The binder covers a patch on an aspartyl/asparaginyl/proline hydroxylase domain-containing protein from Eumetazoa. Hydrophobic strand residues lie there between the start of the target's first helix and a proline-containing loop, with charged side chains around the rim.

Target sequence: MGVRTLEQNWKTIRDEALAVLDAKSGLFLPEDENLREIGDWGQFTLWQQGRKVGSSCQSVPKTCALLERFKETTTCKRGQIKFSVMQPGTHVWPHTGPTNCRLRMHLGLVIPRKGCRIRCTNKTREWEEGKVLIFDDSFEHEVWQDADSYRLIFIVDVWHPELSQSQRHSLSPI

Starting design, a helical minibinder of 63 residues: MTYEELEALAQRFVKKNGSKGDLTKIVKAMTKSEKQELEAIFFDLYSEFKNAYEYMKIVNDLL

Computed backbone of the complex, before any changes:
């Protein structure tokens, strides 16, 4: 599923994402859905609906090269691979994701010491730099950014393990 | 436990089709950090061992 590869290469992934972020290139766009109560929340998408997005991988070529062999994520028609930056004072409303056909991985890249947390159902966790969190985003979840500095994570969606290859081929993209 | 010890534990369970009750007892004694790492290790093992997902769910339930 790529967890070990992500964790072993997290600094390479972080450094490429920071180069994009620091350049103020405009490549981090606002999140598409109006899920935030308040705050600034941006994304830079590499794969959408099982396909690479535009020229995004040209900006983060080592990161994209690491992902190429993990078909569980690069073919996930119901998921994304993206960087997600969240500024201090951001709260994301309790919500569910659009499908139960995926699991979501969050790799911590730049994590303030405290104040950033995610709740999924009745369990609240904090991101850690270089570590992967896995959750099913079809269940209610909620996010807080109460720190003094930005939080940066890498989001990698995978096909839900219970789906057969036949089911994966027949499902429409979201 | 180190990553290597957690991986060896996970490998033993998936290869020997180990008891879910035994895994539950072991995981209940783990720290939150060890549980999160073990969950992630079982998730990676699903690529090779179909039963790894059931063990992953047990670990997740105990987080």
């Amino acid at each position: 599923m790529g967890v070990r590869t992500l964790e072993q290469n997290w600094k390479t992934i972080r450094d490429e994402a920071l180069a994009v972020l620091d350049a103020k290139s405009g490549l981090f766009l606002p999140e598409d859905e109006n899920l935030r109560e308040i705050g600034d929340w941006g994304q830079f998408t590499l794969w959408q609906q099982g396909r690479k997005v535009g020229s995004s991988c040209q900006s983060v070529p080592k990161t994209c090269a690491l992902l190429e062999r993990f078909k569980e994520t690069t073919t996930c028609k119901r998921g994304q691979i993206k960087f997600s930056v969240m500024q201090p004072g951001t709260h994301v409303w309790p919500h569910t994701g659009p499908t139960n056909c995926r699991l979501r991985m969050h790799l911590g890249l730049v994590i303030p010491r405290k104040g950033c947390r995610i709740r999924c159902t009745n369990k609240t966790r904090e991101w850690e730099e270089g570590k992967v969190l896995i959750f099913d985003d079809s269940f209610e979840h909620e996010v807080w950014q109460d720190a003094d500095s930005y939080r940066l994570i890498f989001i990698v969606d995978v096909w839900h393990p219970e789906l057969s290859q036949s089911q994966r081929h027949s499902l429409s993209p979201i | 436990m180190t990553y290597e010890e957690l991986e060896a534990l996970a490998q033993r369970f998936v290869k020997k089709n180990g008891s879910k009750g035994d895994l539950t007892k072991i995981v209940k004694a783990m720290t939150k950090s060890e549980k999160q790492e073990l969950e992630a290790i079982f998730f990676d093992l699903y690529s090779e061992f179909k039963n790894a997902y059931e063990y992953m769910k047990i670990v997740n339930d105990l987080l």

All structures and binding effects here are inferred by computation, not measured. Each design is compared with the template, the best sequence so far.

At the start, the binder's helix 3 lays F43 on the hydrophobic strands and D44 against the target's N-terminus. Helix 4 brings Y53 to the target's H160–E162 loop, while the binder's Y3 and L63 reach the rim.

Design 1, E39→R + N60→T, ranks lower than the template. E39 in helix 3 normally forms a salt bridge with target R125, and the backbone of N60 in helix 4 hydrogen-bonds to target K123. The variant cannot be placed reliably. Repulsion between arginines is a plausible cause, but the two substitutions are not separated.

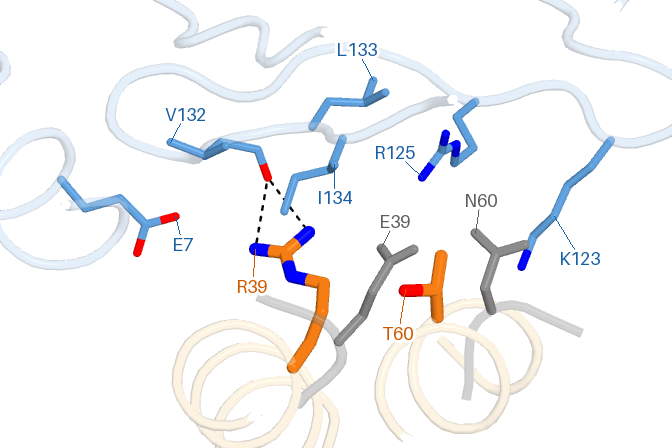
E39→R + N60→T near target K123, R125 and I134, with old side chains in gray, new ones in orange and target residues in blue. Here and below, any dashes link polar atoms that lie close in one sampled model; the text follows the consensus of the predictions, so the two can differ.

Design 2, F43→M + N60→A, leaves predicted binding about unchanged and is not kept. F43 rests against target M1, V3, L103, M105, I134 and V158. Methionine, long and nonpolar, reaches all of these but V158, which may explain the tolerance. A60 makes no lasting contact, and other contacts shift in both directions.

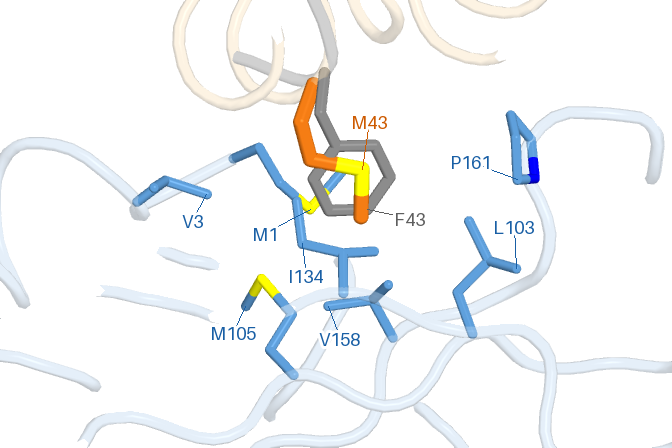
F43→M among target M1, V3, L103, M105, I134 and V158.

Design 3, S47→F, is predicted to be harmless, and the template stays. This helix 3 position trades a hydrogen bond to the backbone of target M1 for ring contact with target E72. The binder's F43 and Y46 also leave M1 while other contacts form, so gains and losses may cancel.

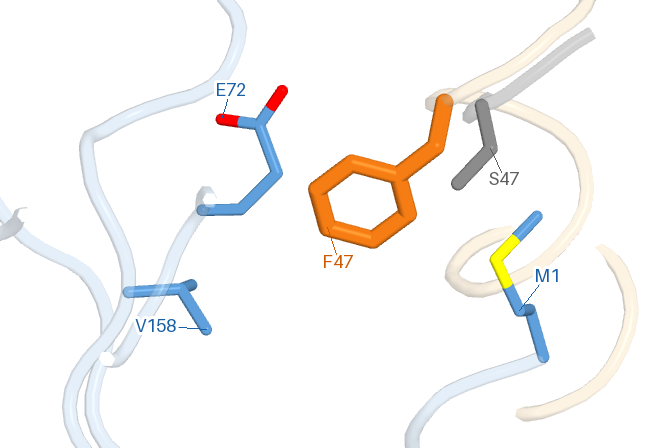
S47→F with target M1, E72 and V158.

Design 4, F43→V, is predicted to bind more weakly. No dependable pose emerges once the ring is gone from the hydrophobic patch. Since methionine is tolerated, the likely requirement is reach more than aromaticity: valine is nonpolar but short.

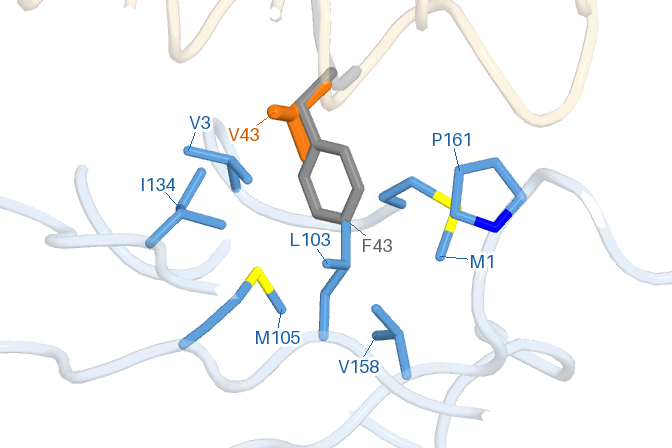
F43→V facing target V3, L103, M105, I134 and V158.

Design 5, D44→A + L63→N, underperforms badly in silico, and its placement is uncertain. In the template, D44 hydrogen-bonds to the backbone of target M1, G2, V3 and R4. A carboxylate suits the start of a helix, where backbone NH groups lack partners, and alanine cannot accept such bonds. The binder's terminal L63, which lies against target K123 and R125, turns polar at the same time, so either loss may matter.

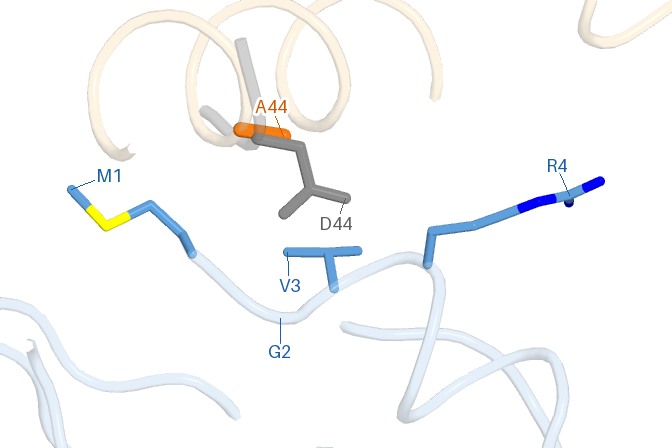
D44→A laid onto the template's pose, beside target M1, G2, V3 and R4.

With design 6, D44→Q, predicted binding is reduced. Glutamine can still hydrogen-bond, but it is longer and neutral, and the complex is no longer well defined. This single substitution suggests that the target's N-terminal backbone favors aspartate's charge, its length or both.

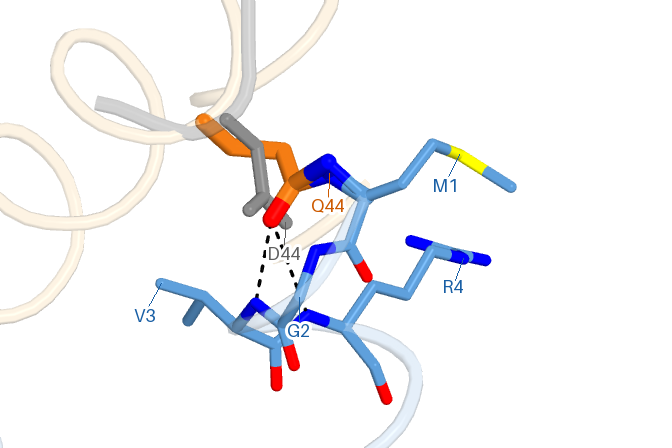
D44→Q beside target M1, G2, V3 and R4.

Design 7, Y3→D + K57→H, ranks lower. In the template, Y3 in helix 1 leans on target R4, and K57 in helix 4 pairs with target E162. Aspartate lacks the broad ring, and histidine is shorter than lysine and mostly uncharged. With no trustworthy model of this double variant, neither can be singled out.

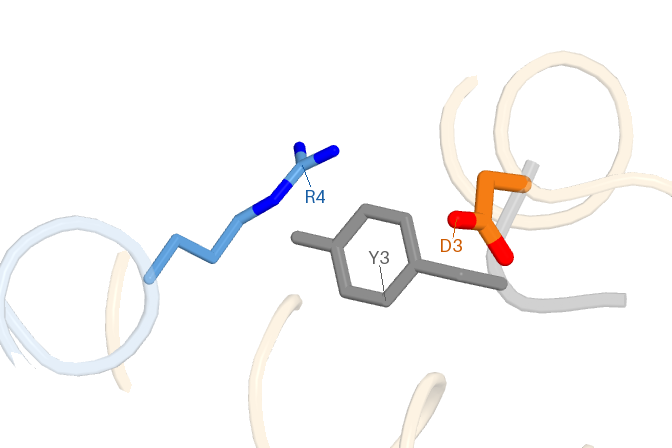
Y3→D next to target R4.

Design 8, D61→E, ranks about level with the template and is not carried forward. Either acid at this helix 4 position only grazes target K123, so the added length seems to matter little.

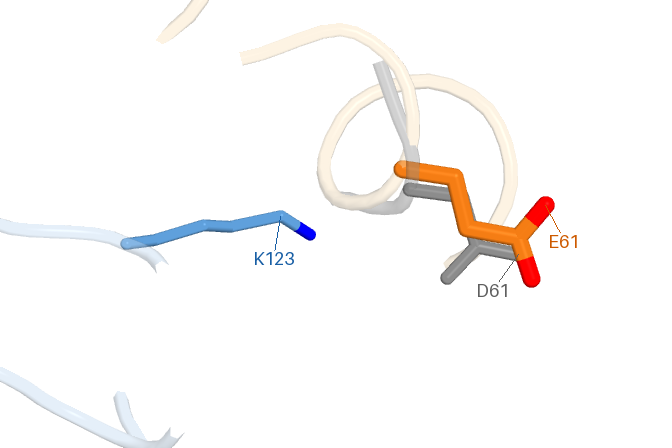
D61→E next to target K123.

Design 9, A40→G, outperforms the template in silico and replaces it. Both residues make only glancing contact with target V3 and I134. Elsewhere, binder Q36 gains a hydrogen bond to the backbone of target V132, E39 meets target I134 and Y53 meets target L103, while K32 loses its bond to the backbone of target T124. Glycine usually costs helix stability, but removing the methyl may let helix 3 settle closer.

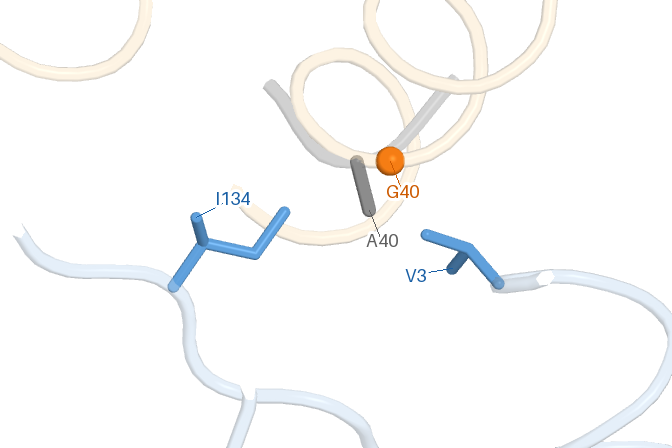
A40→G opposite target V3 and I134.

Design 10, Q36→Y + D44→L, is predicted to be very harmful. Both original helix 3 residues hydrogen-bond to target backbone, and the variant finds no convincing binding mode. Leucine cannot cap a helix as aspartate does, which fits the earlier results at position 44, though the bulky tyrosine may contribute.

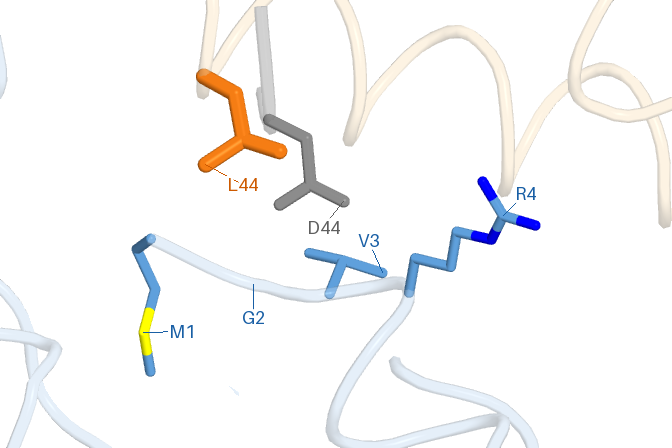
D44→L beside target M1, G2, V3 and R4.

Design 11, S47→L, ranks far lower. Leucine lacks the hydroxyl that can bond to the backbone of target M1, and the pose becomes uncertain. Yet phenylalanine gives up that bond without penalty on the earlier template, so the contacts do not explain this result.

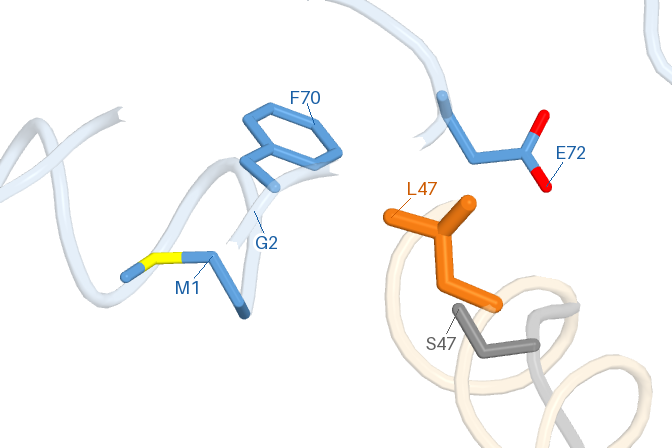
S47→L with target M1, G2, F70 and E72.

Design 12, E37→D + Y46→I, is predicted to bind much more tightly and becomes the template. Both positions lie in helix 3. E37 has no stable partner in the outgoing template, whereas D37 forms a salt bridge with target K131, despite sitting near the like-charged target E7. I46 keeps tyrosine's nonpolar contact with target M1 and P161 but drops the hydrogen bond to the P161 backbone.

Binder Q36 also moves its hydrogen bond from target V132 to E128, S47 lets go of target M1, and M56 leaves target I134. Better charge pairing and a more compact fit against the loop are both plausible, but the gain belongs to the pair.

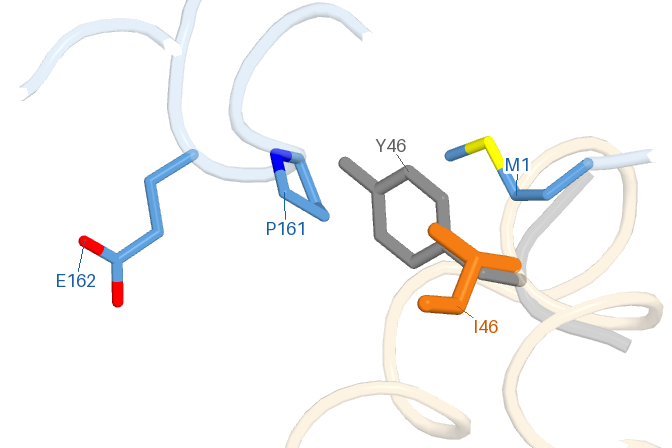
Y46→I with target M1, P161 and E162.

For design 13, F43→Y + Y53→M, predicted binding is sharply reduced. The modelled complex is unreliable, so only the old contacts offer clues. Tyrosine at 43 would bring a hydroxyl into the hydrophobic patch. Methionine at 53 removes a ring that lies against target L103, H160, P161 and E162, along with a hydrogen bond to H160. Either could be costly.

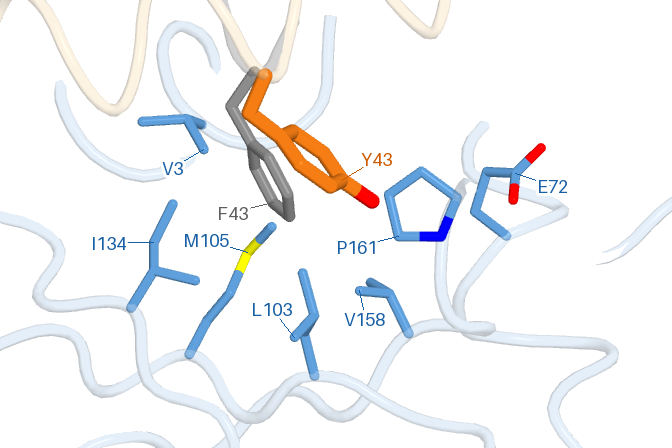
F43→Y among target V3, L103, M105, I134 and V158.

Design 14, Y3→T, underperforms in silico. Threonine does not hold the contact that tyrosine makes with target R4. The binder's own E7 forms a salt bridge with that arginine, apparently without making up the loss. As with aspartate earlier, a short side chain seems a poor replacement for the ring.

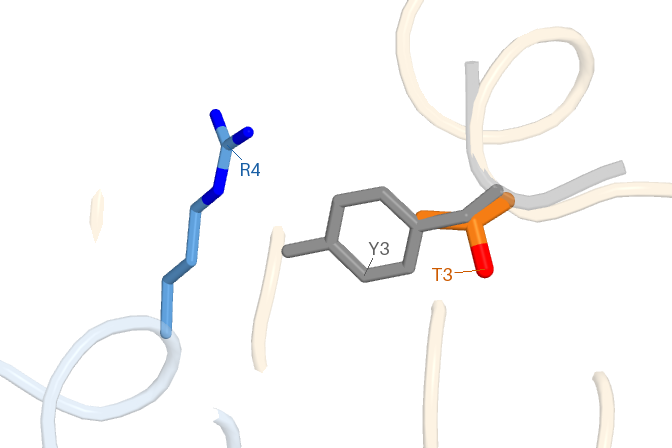
Y3→T next to target R4.

Design 15, G40→Y, is predicted to bind much more weakly. Where glycine only brushes target V3, tyrosine presses on target V3, E7 and V132 and hydrogen-bonds to E7 and the V132 backbone. However, binder D37 loses target K131, E39 loses target I134, and D44 loses its bond to the backbone of target V3. The ring probably wedges helix 3 away, consistent with glycine outranking alanine. New contacts at one position can come at the expense of its neighbors.

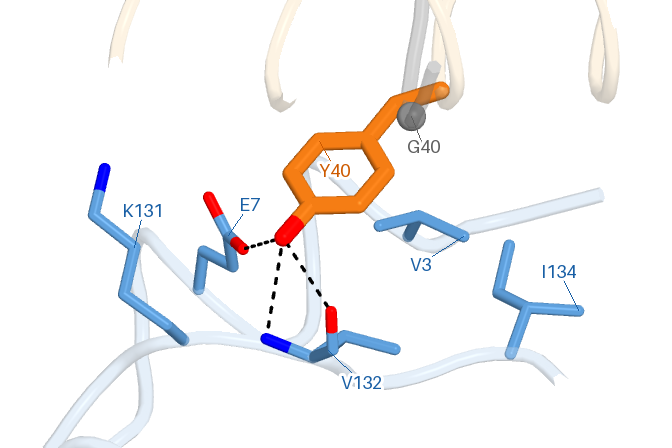
G40→Y with target V3, E7, K131, V132 and I134.

Design 16, Y53→L, ranks far lower and has no well-determined pose. Leucine remains hydrophobic but offers neither a flat ring for the target's H160–E162 loop nor a hydroxyl for H160. Position 53 therefore appears important on its own, although ring and hydroxyl are not tested separately.

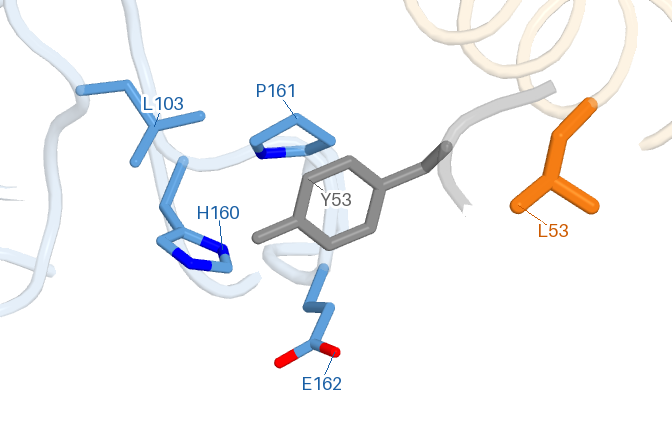
Y53→L laid onto the template's pose, with target L103, H160, P161 and E162.

Design 17, M56→F, is predicted to be helpful and is adopted as the template. M56 in helix 4 has no persistent target contact at this stage, whereas phenylalanine reaches target I134. Binder L63 also regains target R125, while Y53 leaves target L103. A larger, stiffer side chain probably covers this side of the hydrophobic patch more steadily.

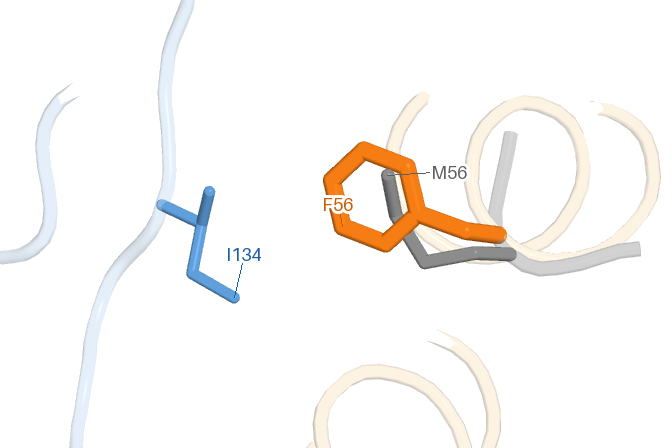
M56→F next to target I134.

Design 18, L63→W, underperforms strongly in silico. The template's terminal leucine lies along target R125, and with tryptophan the binder cannot be positioned with confidence. The indole may be too large for that spot.

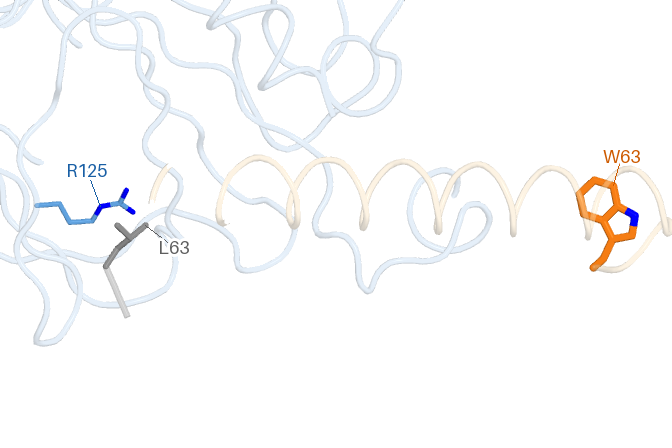
L63→W laid onto the template's pose, next to target R125.

With design 19, L63→K, predicted binding is greatly reduced, again with no reliable pose. Lysine would put a positive charge beside target R125 in place of a nonpolar contact. Together with tryptophan and, less directly, asparagine, it suggests a preference for a medium-sized hydrophobic residue.

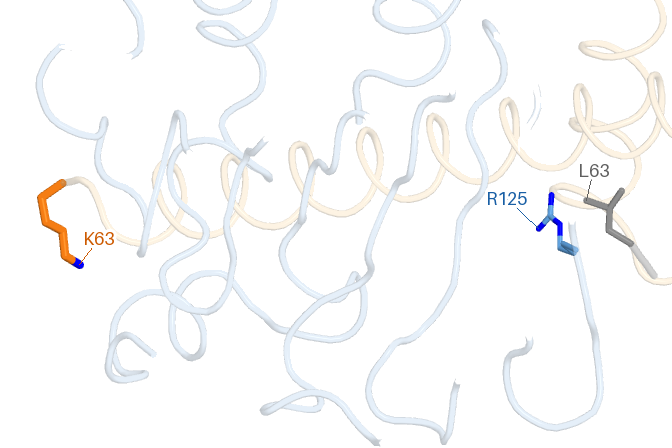
L63→K laid onto the template's pose, next to target R125.

The best overall is design 17, which carries E37→D + A40→G + Y46→I + M56→F. It ranks far higher than the start, and its interface is predicted with confidence.

Final sequence: MTYEELEALAQRFVKKNGSKGDLTKIVKAMTKSEKQDLEGIFFDLISEFKNAYEYFKIVNDLL

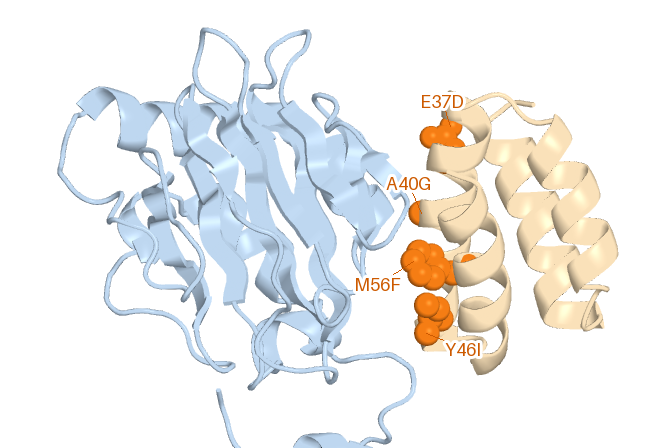
The whole final complex, with the target in pale blue, the binder in pale orange and the side chains that differ from the start as orange spheres.

The predictions favor a binder that covers the target's hydrophobic center and caps its first helix. Binder position 43 calls for a long nonpolar side chain, phenylalanine or possibly methionine, over target L103, M105 and I134, with phenylalanine at 56 also meeting I134. Position 44 calls for aspartate against the target's N-terminal backbone, and 53 for tyrosine on the target's H160–E162 loop. Glycine does best at 40, where space appears tight.

At the rim, the models favor binder Y3 on target R4, L63 on target R125, and D37 together with I46, facing target K131 and P161 respectively. Keeping binder E39 paired with target R125 also fits the results, while position 61 accepts either acid. The predictions argue against bulk at 40, short side chains at 3 or 43, neutral residues at 44, loss of the tyrosine at 53, leucine at 47, and a very large or positively charged residue at 63.